Researcher: This nanobody covers a helical surface on its target, an HTH marR-type domain-containing protein from Actinomycetes.

Target sequence: MTERDDFWLEEDELAAFMSLMSVNVRLTNILDAQLRDDAKLSFFEYTVLSRLSEAENHEMRMRDLAITANGSLSRLSQVVTRLERQGWVVRRPCPNDGRTTMAHLTDSGWDKVVETAPGHAKQARRSVIDNLTRAQIHQMTQINERIIKAIEADERYGGRY

Starting binder: QVQLQESGGGLVQPGGSLRLSCAASGRTNNIIAMSWFRQAPGKEREFVAVAFMGSDSTFYADSVQGRFTVSRDDAKNTVYLQMNSLKPEDTAVYYCAIGGLRGGVPSPDYWGQGTQVTVSS

Modeller: All structures and binding effects here are computed, not measured. Numbering is sequential along each chain, not by an antibody scheme. Each round alters the running best, initially this starting binder.

Researcher: In which direction does I32V+V105L push predicted binding?

Modeller: Upward, so this becomes the running best. In CDR1, V32 keeps isoleucine's contact with target V114 and adds W110. In CDR3, valine touched target A121, while leucine also reaches H120 and A124. Binder G104 gains a backbone hydrogen bond to target E54. Broader nonpolar contact plausibly helps, though neither mutation is isolated.

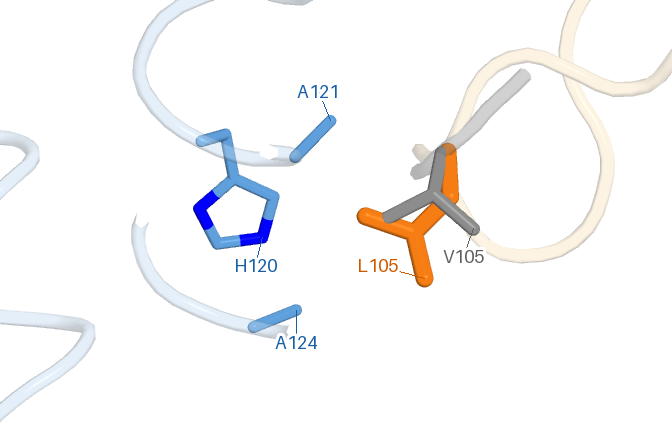
V105L beside target H120, A121 and A124, with the old side chain gray, the new orange and target residues blue. Only one of the repeated predictions is pictured each time, with dashes for its possible hydrogen bonds; the text follows the consensus of the predictions, so the two can differ.

Researcher: Suppose R27D+F52L+P106I were introduced. What would happen to binding?

Modeller: It would probably weaken greatly. CDR1 position 27 has no steady contact either way. In CDR2, L52 adds target V114 to P118, while CDR3 position 106 trades target A121 for P118. The binder shifts, and its N30 loses a hydrogen bond to target H58. The aromatic ring or rigid proline may have supported the earlier fit.

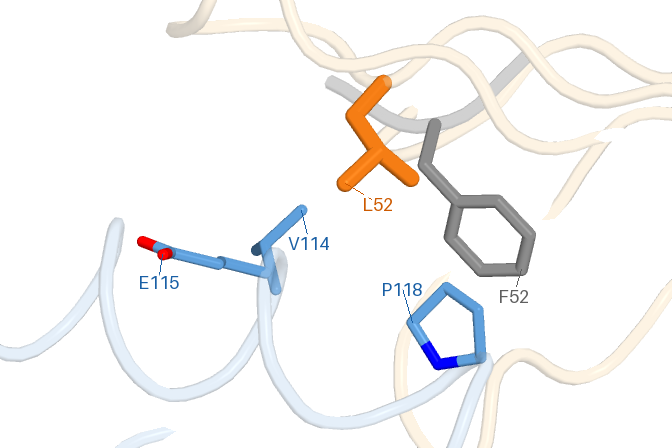
F52L with target V114, E115 and P118.

Researcher: Does R27N+S55I make this a weaker binder?

Modeller: No, predicted binding is about unchanged, and the running best stays. Position 27 still lacks a steady partner. In CDR2, serine rested against target E115, and isoleucine adds V114 without evident benefit.

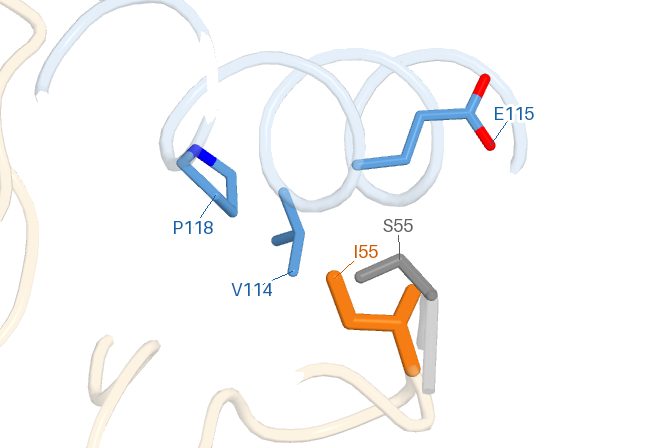
S55I with target V114, E115 and P118.

Researcher: Give a verdict on V32Y+L101Q+R102K: tighter, looser or the same?

Modeller: Far looser, by prediction, with no reliable placement of the binder. Previously V32 touched target W110 and V114, while CDR3's L101 met target E54 and R102 only grazed it. Tyrosine's bulk or glutamine's polarity may fit poorly here.

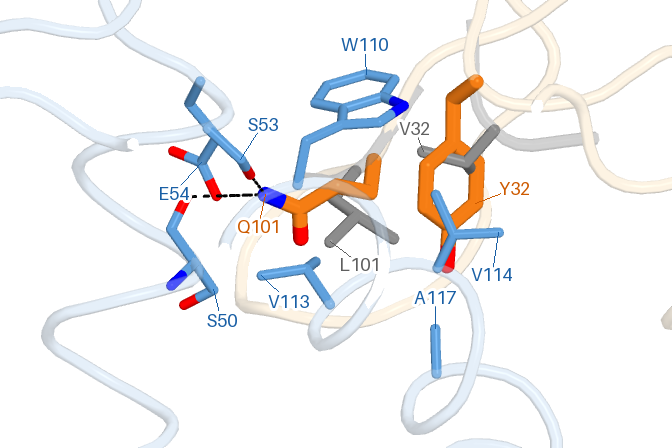
L101Q and V32Y near target E54, W110 and V114.

Researcher: Which way does N29G+R102P+P106F move modelled binding?

Modeller: Sharply downward, again without a trustworthy pose. CDR1's N29 only brushed target H58 and W110, and R102 brushed E54, while P106 lay against target A121. Adding one proline and removing another could reshape CDR3.

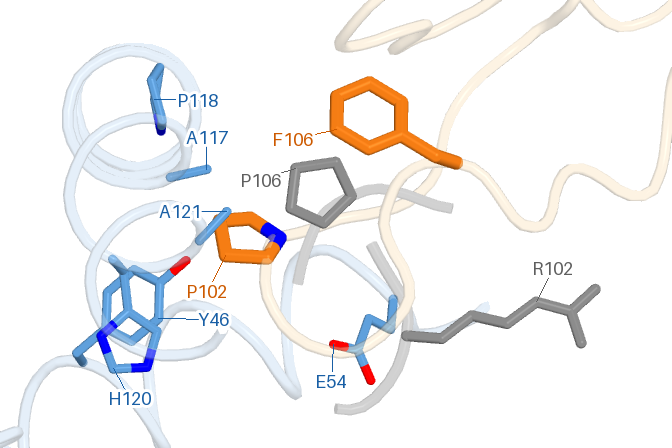
R102P and P106F, overlaid on the earlier pose, near target E54 and A121.

Researcher: Suppose we introduce M53R+S57R+L105I. What happens to binding?

Modeller: It would likely improve, and all three are carried forward. In CDR2, M53 hardly reached target V114, whereas R53 makes a backbone hydrogen bond to target W110. S57 touched target P118; R57 lies along V114 and forms salt bridges with D111 and E115. I105 keeps target H120 and A121 but releases A124. The binder shifts, its S55 gaining a hydrogen bond to target D111 and its N30 losing the one to H58. Pairing arginine with two acids is a plausible explanation, though not isolated.

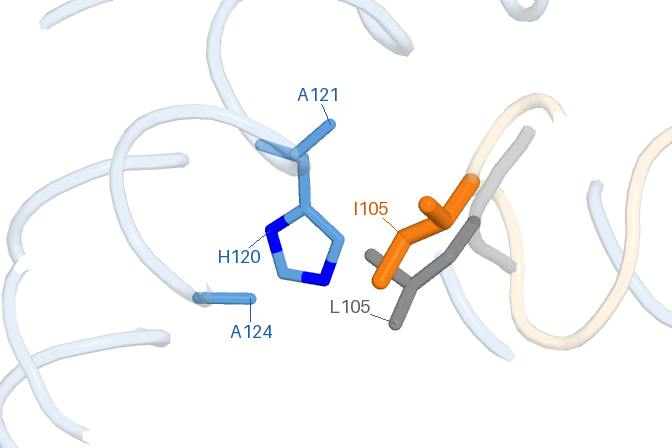
L105I with target H120, A121 and A124.

Researcher: Does G54T+S55G+F59L weaken binding?

Modeller: Yes, it is predicted to be much weaker. Within CDR2, G54 skimmed target W110 and threonine meets V114. But G55 gives up target D111 and V114, and L59 loses phenylalanine's hold on V114 and P118. The pose moves, breaking binder R57's salt bridge to target D111. The smaller side chains may leave this loop poorly supported.

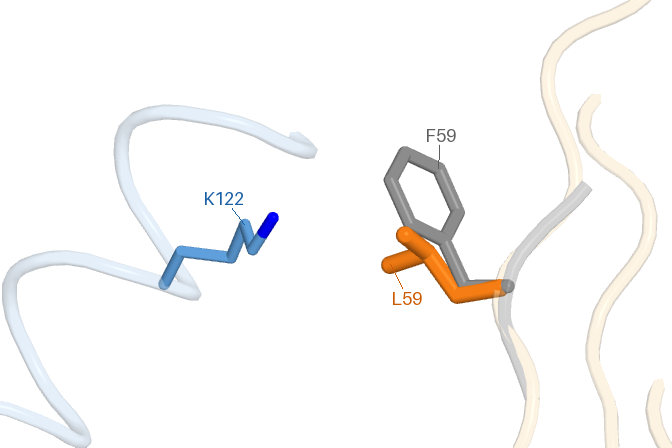
F59L near target K122, with the old binder overlaid on the new pose.

Researcher: Your verdict on F52Y+G54L+R57G?

Modeller: Much looser, in the prediction. As the binder shifts, position 52 moves from target V114 to P118, and L54 reaches target D111 and V114. G57 loses both salt bridges, and binder R53 and S55 lose their hydrogen bonds. The new packing apparently cannot replace those polar links.

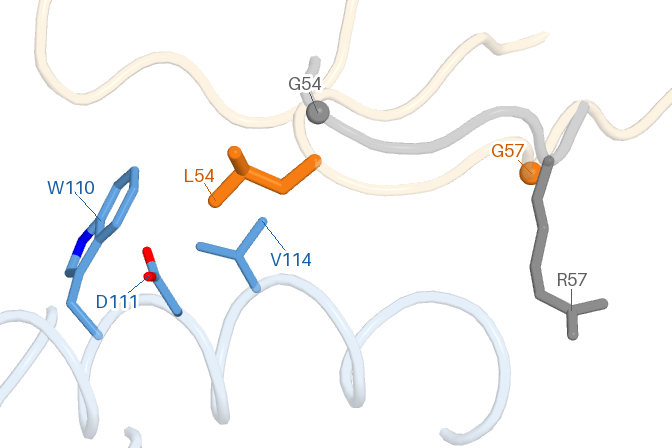
R57G and G54L near target W110, D111 and V114, with the old binder overlaid on the new pose.

Researcher: Where does R57K+F59K+G103R+G104D push predicted binding?

Modeller: Far downward, with no dependable pose. Lysine keeps the charge at 57, but at 59 it replaces a ring that covered target V114 and P118. CDR3's G103 and G104 made backbone hydrogen bonds to target E54 and Y46, respectively, and may need glycine's flexibility. Lysine at 57 cannot be judged separately.

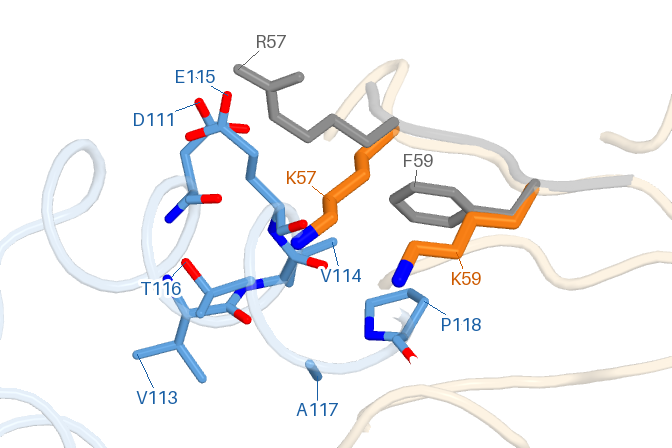
R57K and F59K, overlaid on the earlier pose, near target D111, V114, E115 and P118.

Researcher: What would happen with V32I+S55G+R57E+G104L?

Modeller: Binding would probably weaken greatly. I32 adds target V114 to W110, and L104 keeps the backbone bond to target Y46 while reaching F43 and T47. However, G55 loses its contacts, and E57 trades the salt bridges for contact with target P118 in a shifted pose. Repulsion from target D111 and E115 is a reasonable suspect.

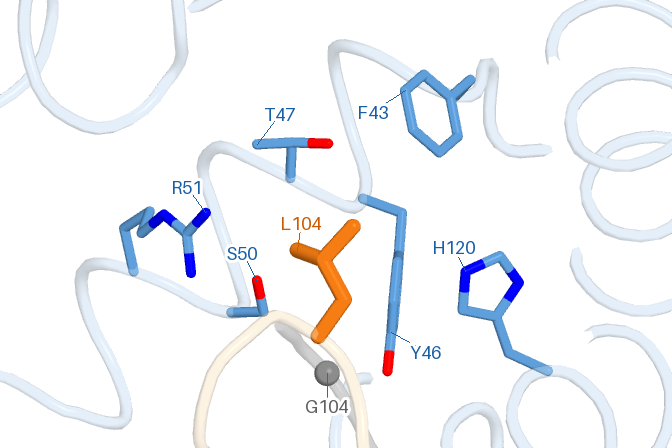
G104L with target F43, Y46 and T47.

Researcher: Is the binder weaker with R53E+S55G+L101Y?

Modeller: Yes, far weaker, as modelled. Leucine at 101 touched target W110; tyrosine adds target E54 and a hydrogen bond to target S53. Yet binder E53 and G55 lose their hydrogen bonds, and binder R57 slips off target V114 and E115 as the pose changes. The CDR2 losses seem to outweigh the CDR3 gains.

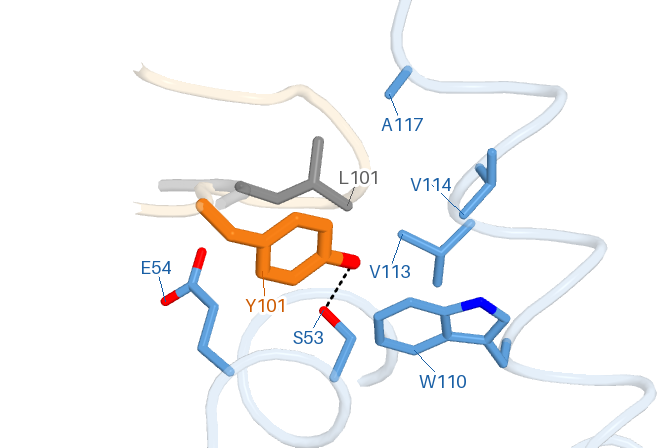
L101Y with target S53, E54 and W110.

Researcher: Tighter, looser or the same for N29R+A33V+G54E+P108T?

Modeller: Tighter, by prediction, making this the running best. Positions 29 and 33 in CDR1 and 108 in CDR3 have no steady target contact before or after. Binder E54 only grazes target W110, as glycine did, and binder S55 loses its hydrogen bond to target D111. The contacts do not explain the gain.

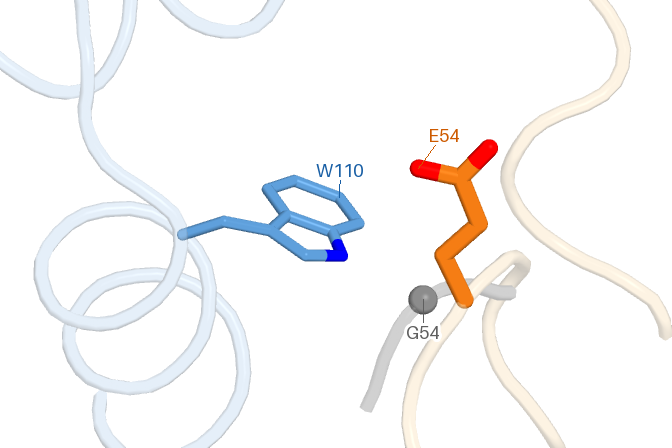
G54E beside target W110.

Researcher: In which direction does F52P+S55N push binding?

Modeller: Steeply downward, the prediction says. Both original residues rested on target V114; proline scarcely reaches it and asparagine has no steady contact. Binder R53 loses its bond to target W110, and R57 its bridge to D111. Proline may distort CDR2 while removing a useful ring.

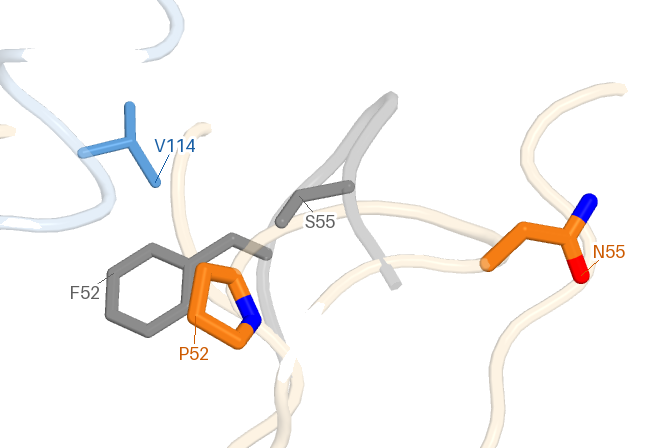
F52P and S55N near target V114, with the old binder overlaid on the new pose.

Researcher: Suppose the mutations are R53S+F59N+R102P+G104A. What follows?

Modeller: Binding would likely fall a long way, and no convincing pose emerges. Binder R53 and G104 had backbone bonds to target W110 and Y46, F59 covered target V114 and P118, and R102 grazed target E54. Lost aromatic packing or altered loop shape could be responsible.

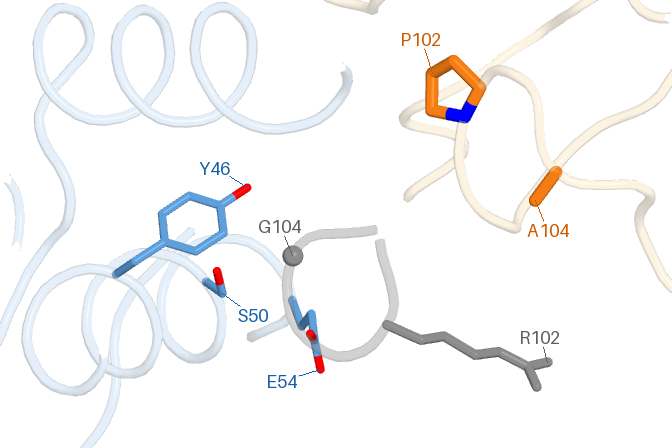
G104A and R102P, overlaid on the earlier pose, near target Y46, S50 and E54.

Researcher: Does S55L+L101M make binding weaker?

Modeller: Yes, predicted binding is weaker. M101 touches target W110 as leucine did, and position 55 expands from target V114 to W110 and D111 too. But binder R57 loses its bridge to target E115, and binder E54 sits near the like-charged target D107. Extra packing may come at an electrostatic cost.

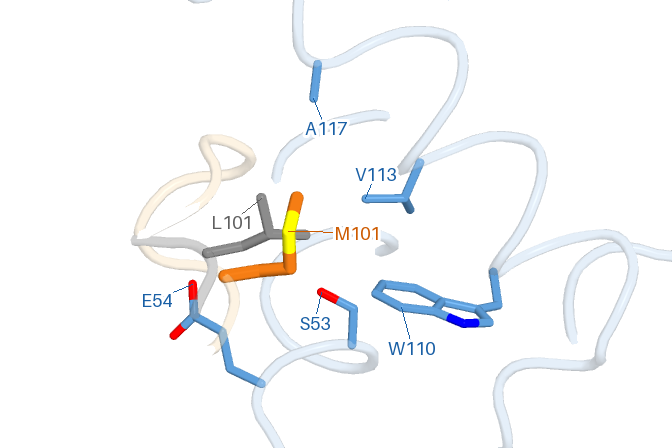
L101M with target S53, E54 and W110.

Researcher: And the verdict on F52L+P106A?

Modeller: Far looser, as computed. L52 still touches target V114, but A106 loses proline's contact with target A117. Binder R53's bond to target W110 and R57's bridge to D111 also disappear. As in round 2, the ring, the proline or both may hold neighbouring residues in place.

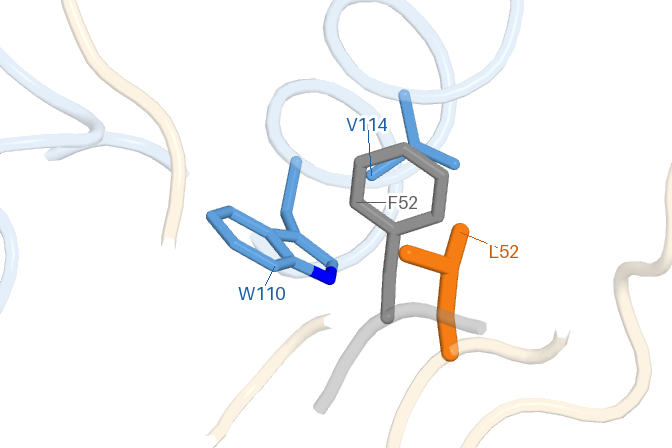
F52L with target W110 and V114.

Researcher: Which design is best overall?

Modeller: Round 12's, predicted to bind far better than the start, with a confidently modelled interface. It carries N29R+I32V+A33V+M53R+G54E+S57R+V105I+P108T.

Final binder: QVQLQESGGGLVQPGGSLRLSCAASGRTRNIVVMSWFRQAPGKEREFVAVAFRESDRTFYADSVQGRFTVSRDDAKNTVYLQMNSLKPEDTAVYYCAIGGLRGGIPSTDYWGQGTQVTVSS

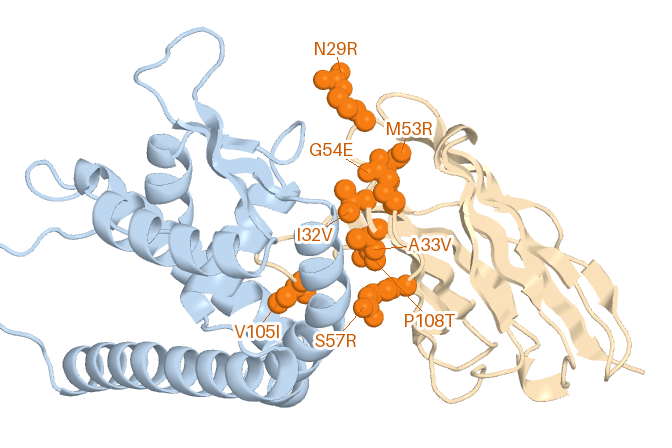
The final complex, target pale blue and binder pale orange, with side chains that differ from the start as orange spheres.

Researcher: What does this target want from a binder?

Modeller: The predictions favor arginine at binder position 57, facing target D111 and E115, and phenylalanines at 52 and 59 over target V114 and P118. Around target W110, they favor aliphatic V32 and L101 and R53's backbone bond, with small S55 against target V114. In CDR3, they favor glycines at 103 and 104 for backbone bonds to target E54 and Y46, a branched nonpolar residue at 105 against target H120 and A121, and P106 against target A117.

They disfavor acids at binder 53 or 57, glycine at 55, proline at 102, and replacing F52, F59 or P106. These mutations all came in combinations, so individual preferences remain inferences. Extra contacts do not signal better predicted binding when the CDR2 salt bridges give way.